# Design review: a minibinder against a DUF3830 family protein

Target, a DUF3830 family protein from Pseudomonadota: MPSSEILIFDAPSVGKSFRAKLLAQDNPDVVEQVLAQLPLQSVLGHVVISGEAIWMPTRIVHLGRSNMVQRHPGAVYLYAPGQTICLTYGKITESANVNKFAEVFEEDLPILQELGEIVYEHTVALPRRTVIEINVRRA

Starting binder, 65 residues in three helices: MTLRELTREFQDLYNQDPKNFSDNLKEAIVVAKQYMRSGDEKDKEKLVKLLEKHIKAMKKIIASQ

In silico complex, binder last:
């Protein structure tokens, strides 16, 4: 496996960028598939009821259950039914385990939370929704 | 209360007894998805009213325990 263990998530339209550590030991299969799809350009959505999390559509197809853990702020996981990468930044309503493949650096959690609040406002709270682009790359 | 405030209060009540409130969550998800597909203010109002109803009912159940 390549030595870089860090992803950069960048939402340039709102000036937010943050880092996550790849969990190559705990979830080698999903990490490999994520790395194969980088650089990734996508758009951000927000969960309405089941937690404080943002999501981005991907082309990743993974039906396995590699590292199924409880969500927590900073968890980065693959949601296979939606074919999305999701990031939890706050309250958790759903107790189902998730296929976690990365962890947002603790010092970057406030940036993720700020991004989450912006995405909620632009995609859930306001009736006129706007697109917030996200880029994901290897550090 | 805003939709954000209602959602947070619903989350807090749900998390106190997830087994007991699974139907409330399922219904809220259906209505939330309807709003997210349409972007219509009427669907947002429907979600707000559903959450207010669920919060009131859930508080009553928790208080009876």

The site combines a target loop running from Val48 to Glu52, a mostly polar loop stretch from Tyr89 to Glu94, and a helix bearing Glu117, Tyr120 and Val124, followed by a loop containing Pro127 and Arg129. In the starting complex, all three binder helices meet target Ile49, while binder Arg4 and Arg8 form salt bridges with target Glu52 and Glu117.

All structures here are modelled, and the effects on binding are predicted from them, not measured. Each variant is built on and compared with the working design, the best one so far.

## The rim and the surroundings of target Ile49

The first variant combines p.Tyr14Phe and p.Asn15Val, and the predicted consequence is weakened binding. Binder Phe14 rests against target Thr93 as the tyrosine does. Binder Asn15, however, hydrogen-bonds to the backbone of target Ile92, which valine only grazes. A valine side chain cannot make that bond, a plausible source of the loss.

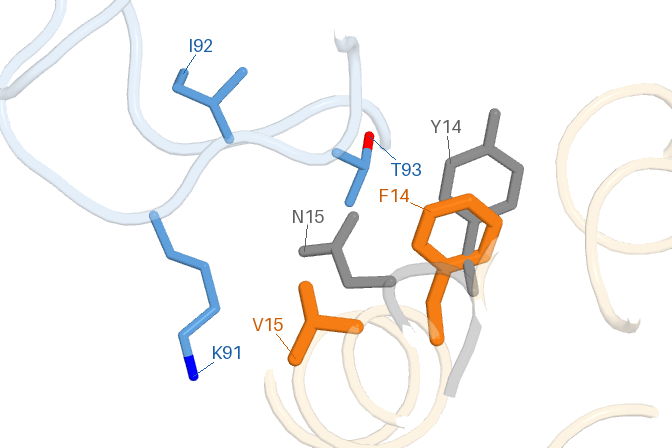
The p.Asn15Val and p.Tyr14Phe substitutions near target Lys91, Ile92 and Thr93, with old side chains in gray, new ones in orange and target residues in blue. These views use one predicted model apiece and draw its polar contacts as dashes; the discussion ignores those that don't recur across predictions.

As a result of p.Leu3Trp and p.Asn15Tyr, much of the predicted affinity is lost. Originally, binder Leu3 skims target Tyr120 and Val124, and Asn15 bonds to the target backbone. The variant cannot be placed reliably, so its contacts are unknown. Either bulky ring might be hard to accommodate.

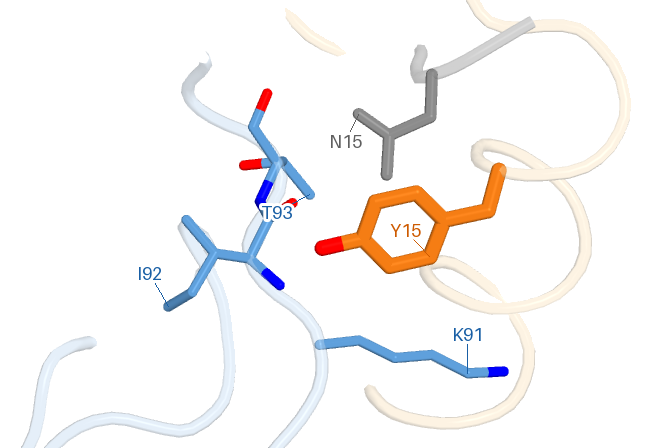
The p.Asn15Tyr substitution beside target Lys91, Ile92 and Thr93.

The p.Glu41Gln and p.Leu47Ile substitutions sharply reduce computed affinity. In the working design, binder Glu41 only brushes target Pro127, and Leu47 is similarly marginal at target Val48 and Ile49. The variant has no dependable bound arrangement, and such faint contacts do not explain so large a loss.

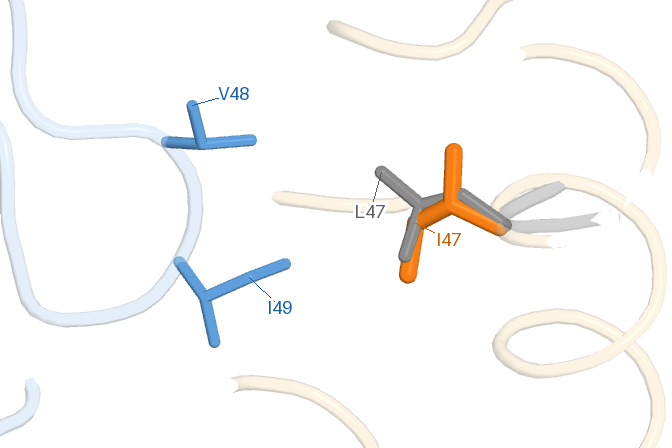
The p.Leu47Ile substitution near target Val48 and Ile49, with the variant superimposed on the earlier design's pose.

Under p.Ala32Glu, modelled binding is worse. Binder Ala32 sits against target Val48 and Ile49. Glutamate keeps those contacts and adds hydrogen bonds to their backbone, while binder Met36 loses touch with target Val124. The cost of burying a charge beside hydrophobic side chains probably outweighs the new bonds.

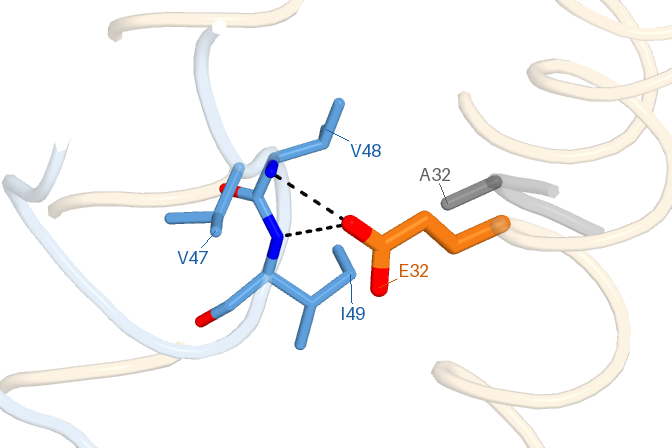
The p.Ala32Glu substitution with target Val47, Val48 and Ile49.

## The target's acidic patch and the Thr93 loop

I'd call p.Arg8Phe with p.Gly39Ala a heavy loser for predicted binding. Binder Arg8 pairs with target Glu52 and Glu117, whereas Gly39, in a binder loop, just reaches target Arg129. No trustworthy complex emerges for the variant. Removing a positive charge from an acidic patch is a likely cause, though replacing a flexible glycine may also matter.

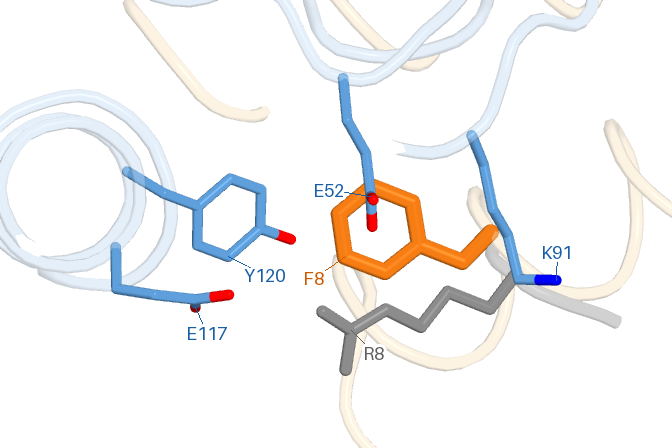
The p.Arg8Phe substitution among target Glu52, Lys91, Glu117 and Tyr120, with the variant overlaid on the earlier design's pose.

The consequence of p.Gln11Ile is greatly strengthened binding in the prediction. Binder Gln11 hydrogen-bonds to the backbone of target Ile49 and lies against Lys91 and Thr93. Isoleucine gives up the bond, keeps that packing and adds target Gly51, while binder Thr7 gains packing and a hydrogen bond with target Tyr120. A compact, branched hydrophobe seems to seat the first helix better. This variant becomes the working design.

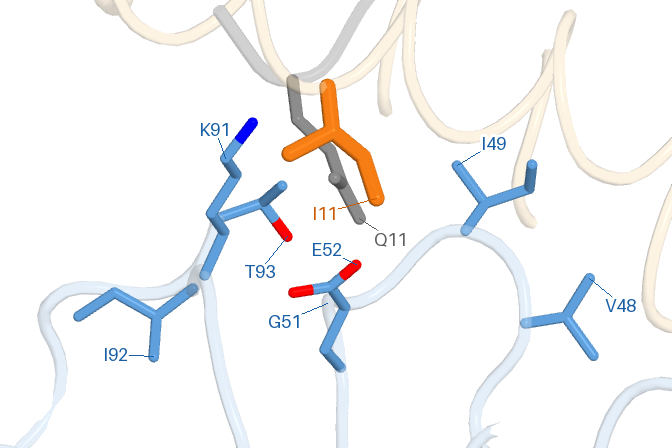
The p.Gln11Ile substitution amid target Ile49, Gly51, Lys91 and Thr93.

As a result of p.Leu25Lys and p.Leu47Phe, predicted affinity is gained. Binder Leu25 simply leans on target Thr93, whereas lysine hydrogen-bonds to that residue's backbone and forms a salt bridge with target Glu94. Binder Phe47 reaches target Val48 and Ile49, where leucine has no lasting contact. Some contacts with target Arg129 disappear. Both substitutions suit their surroundings, and this variant alone cannot divide the credit. Both join Ile11 in the working design.

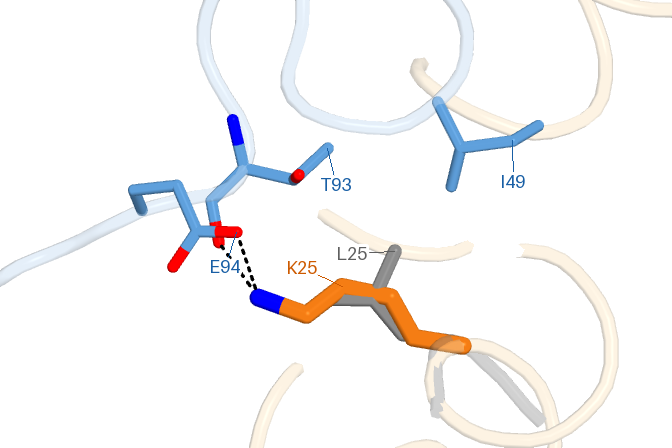
The p.Leu25Lys substitution near target Ile49, Thr93 and Glu94.

The p.Ile11Met and p.Lys25Met substitutions greatly reduce expected affinity. Binder Met11 touches target Ile49, Ser50 and Thr93 but misses Gly51, and Met25 loses the lysine's polar interactions without finding a stable partner. Binder Leu3 and Thr7 also lose their hydrogen bonds to target Tyr120. The lost charge, the longer side chain at position 11, or both could be responsible.

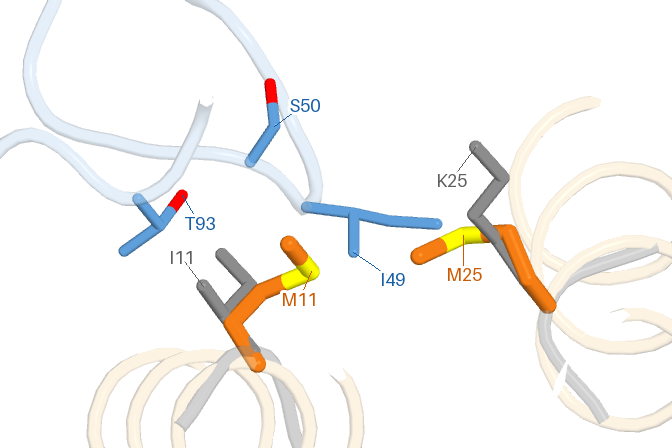
The p.Ile11Met and p.Lys25Met substitutions with target Ile49, Ser50 and Thr93, the old binder superimposed on the new pose.

## Packing against target Val48, Ile49 and Thr93

Under p.Ser38Tyr and p.Phe47Tyr, predicted binding is worse. Binder position 38 trades a glancing contact with target Arg129 for one with Arg128, and Tyr47 still covers target Val48 and Ile49. Farther off, binder Arg4 loses its salt bridge to target Glu52, and Leu3 and Thr7 their bonds to target Tyr120. The added bulk may shift the binder, or a hydroxyl may be unwelcome at the hydrophobic patch.

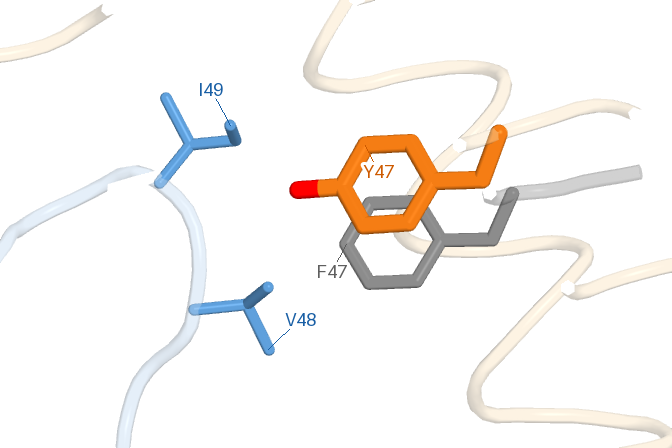
The p.Phe47Tyr substitution beside target Val48 and Ile49.

I'd call p.Tyr14Phe with p.Phe47Leu roughly neutral for modelled binding. Binder Phe14 stays against target Thr93, while the restored Leu47 lets go of target Val48 and Ile49. The ring at position 47 thus looks dispensable, which points to Lys25 as the likelier source of the earlier joint gain. The working design keeps Tyr14 and Phe47.

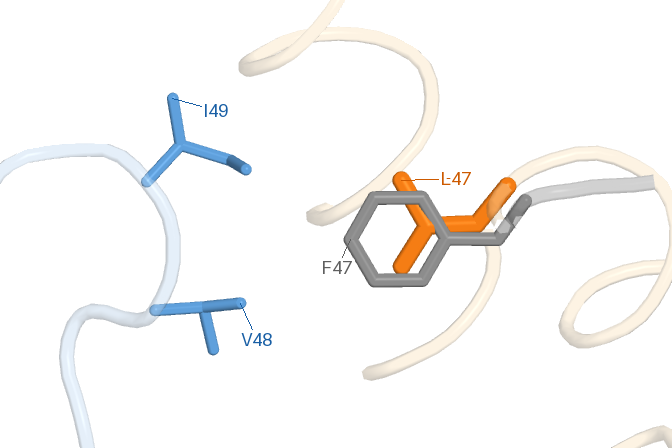
The p.Phe47Leu substitution beside target Val48 and Ile49.

The computed consequence of p.Tyr14Arg and p.Ile29Met is essentially preserved binding. Binder Arg14 keeps the contact with target Thr93 and adds a hydrogen bond to its backbone, and Met29 meets target Ile49 as isoleucine does. Contacts with target Arg129 also return. The extra interactions may be offset by the cost of ordering more flexible side chains. Neither substitution is kept.

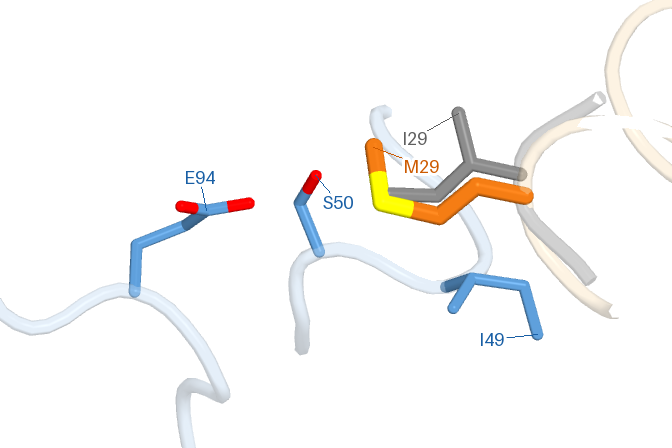
The p.Ile29Met substitution with target Ile49, Ser50 and Glu94.

As a result of p.Tyr14Phe alone, predicted affinity is neither appreciably gained nor lost. Either ring lies against target Thr93, so the hydroxyl appears unnecessary. This also suggests that p.Asn15Val is the harmful half of the first variant, although the background differs. Tyr14 stays.

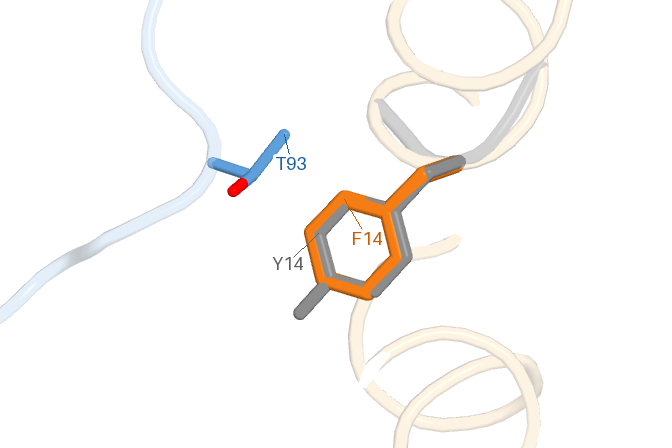
The p.Tyr14Phe substitution next to target Thr93.

## The target's Tyr120 helix and the following loop

The p.Leu3Glu and p.Gly39Leu substitutions strongly reduce modelled affinity. The backbone of binder Leu3 hydrogen-bonds to target Tyr120. Glu3 only rests against that ring, and binder Thr7 disengages from it. Binder Leu39 remains peripheral, near target Pro127 and Arg129. An added negative charge near the acidic patch, or strain in a loop deprived of glycine, could account for the drop.

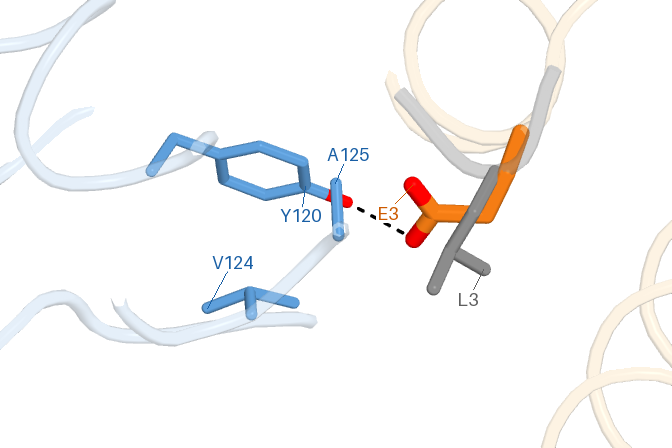
The p.Leu3Glu substitution near target Tyr120, Val124 and Ala125.

Under p.Tyr14Thr and p.Met36Gln, binding is predicted to be far worse. The short binder Thr14 no longer holds contact with target Thr93. Binder Gln36 retains methionine's contact with target Val48 and its main-chain bond to target Arg129, but loses Val124. Both substitutions remove nonpolar packing, and their shares of the loss cannot be separated.

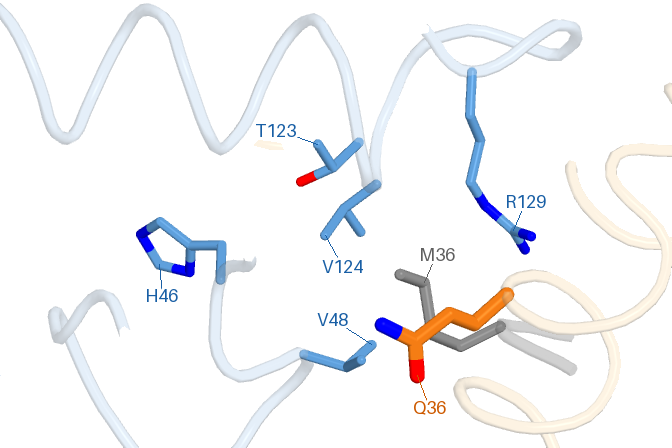
The p.Met36Gln substitution among target His46, Val48, Thr123, Val124 and Arg129.

I'd call p.Thr7Leu about neutral for expected binding. Binder Thr7 touches target Val48 and Tyr120 and hydrogen-bonds to the latter, whereas leucine settles against target Val48 and Ile49. The backbone bond to target Tyr120 passes from binder Leu3 to Arg4. Hydrophobic packing apparently compensates for the threonine's bond. The working design retains Thr7.

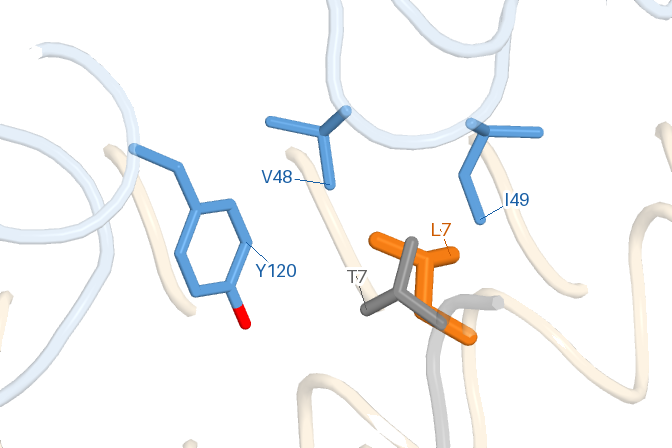
The p.Thr7Leu substitution with target Val48, Ile49 and Tyr120.

## The edges at target Pro127 and Lys91

The predicted consequence of p.Glu41Asp is preserved binding. Binder Glu41 scarcely reaches target Pro127, and the shorter aspartate has no persistent target contact. With the charge unchanged, there seems little to lose. The substitution is not carried forward.

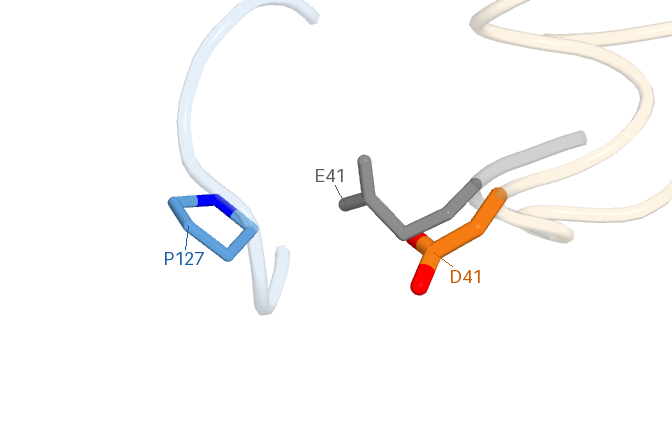
The p.Glu41Asp substitution near target Pro127.

As a result of p.Asp12Asn, computed affinity stays about level. Binder Asp12 lies against target Lys91 and forms a salt bridge with it. Asparagine offers a hydrogen bond instead, so a neutral polar partner appears sufficient here. Asp12 remains.

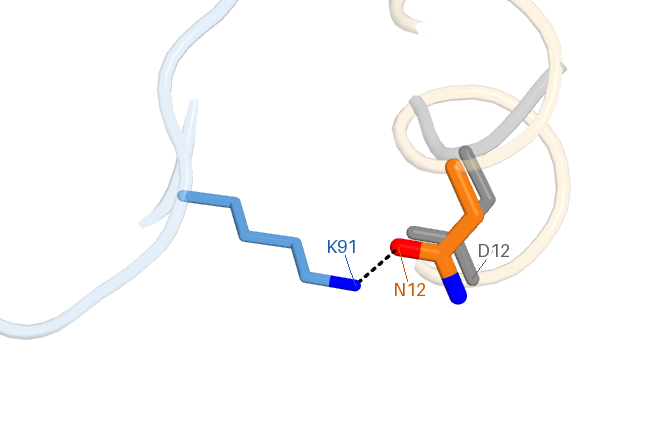
The p.Asp12Asn substitution next to target Lys91.

## The whole interface

The best design overall carries p.Gln11Ile, p.Leu25Lys and p.Leu47Phe. It is predicted to bind far better than the start, and its interface is modelled with confidence.

Final binder: MTLRELTREFIDLYNQDPKNFSDNKKEAIVVAKQYMRSGDEKDKEKFVKLLEKHIKAMKKIIASQ

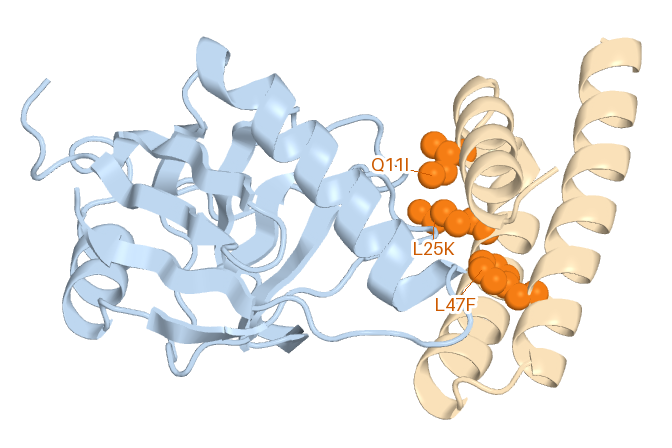
The whole final complex, with the target in pale blue, the binder in pale orange and side chains that differ from the start as orange spheres.

The predictions most clearly favor a compact, branched hydrophobe at binder position 11, against target Gly51 and Thr93. Less directly, they favor lysine at 25 for target Glu94 and the Thr93 backbone. Arginines at 4 and 8 for the acidic patch, Asn15 for the target Ile92 backbone and Met36 for target Val48 and Val124 look worth keeping, though none is tested alone. Binder Phe10, Ala28 and Ile29 supply nonpolar cover for target Ile49.

The predictions leave room for threonine or leucine at binder position 7, aspartate or asparagine at 12, a large side chain at 14, and leucine or phenylalanine at 47. They disfavor glutamate at 32, despite its added hydrogen bonds. On the evidence of paired substitutions only, they also discourage replacing Leu3 or Gly39, shrinking residue 14, making residue 36 polar, and putting isoleucine or tyrosine at 47.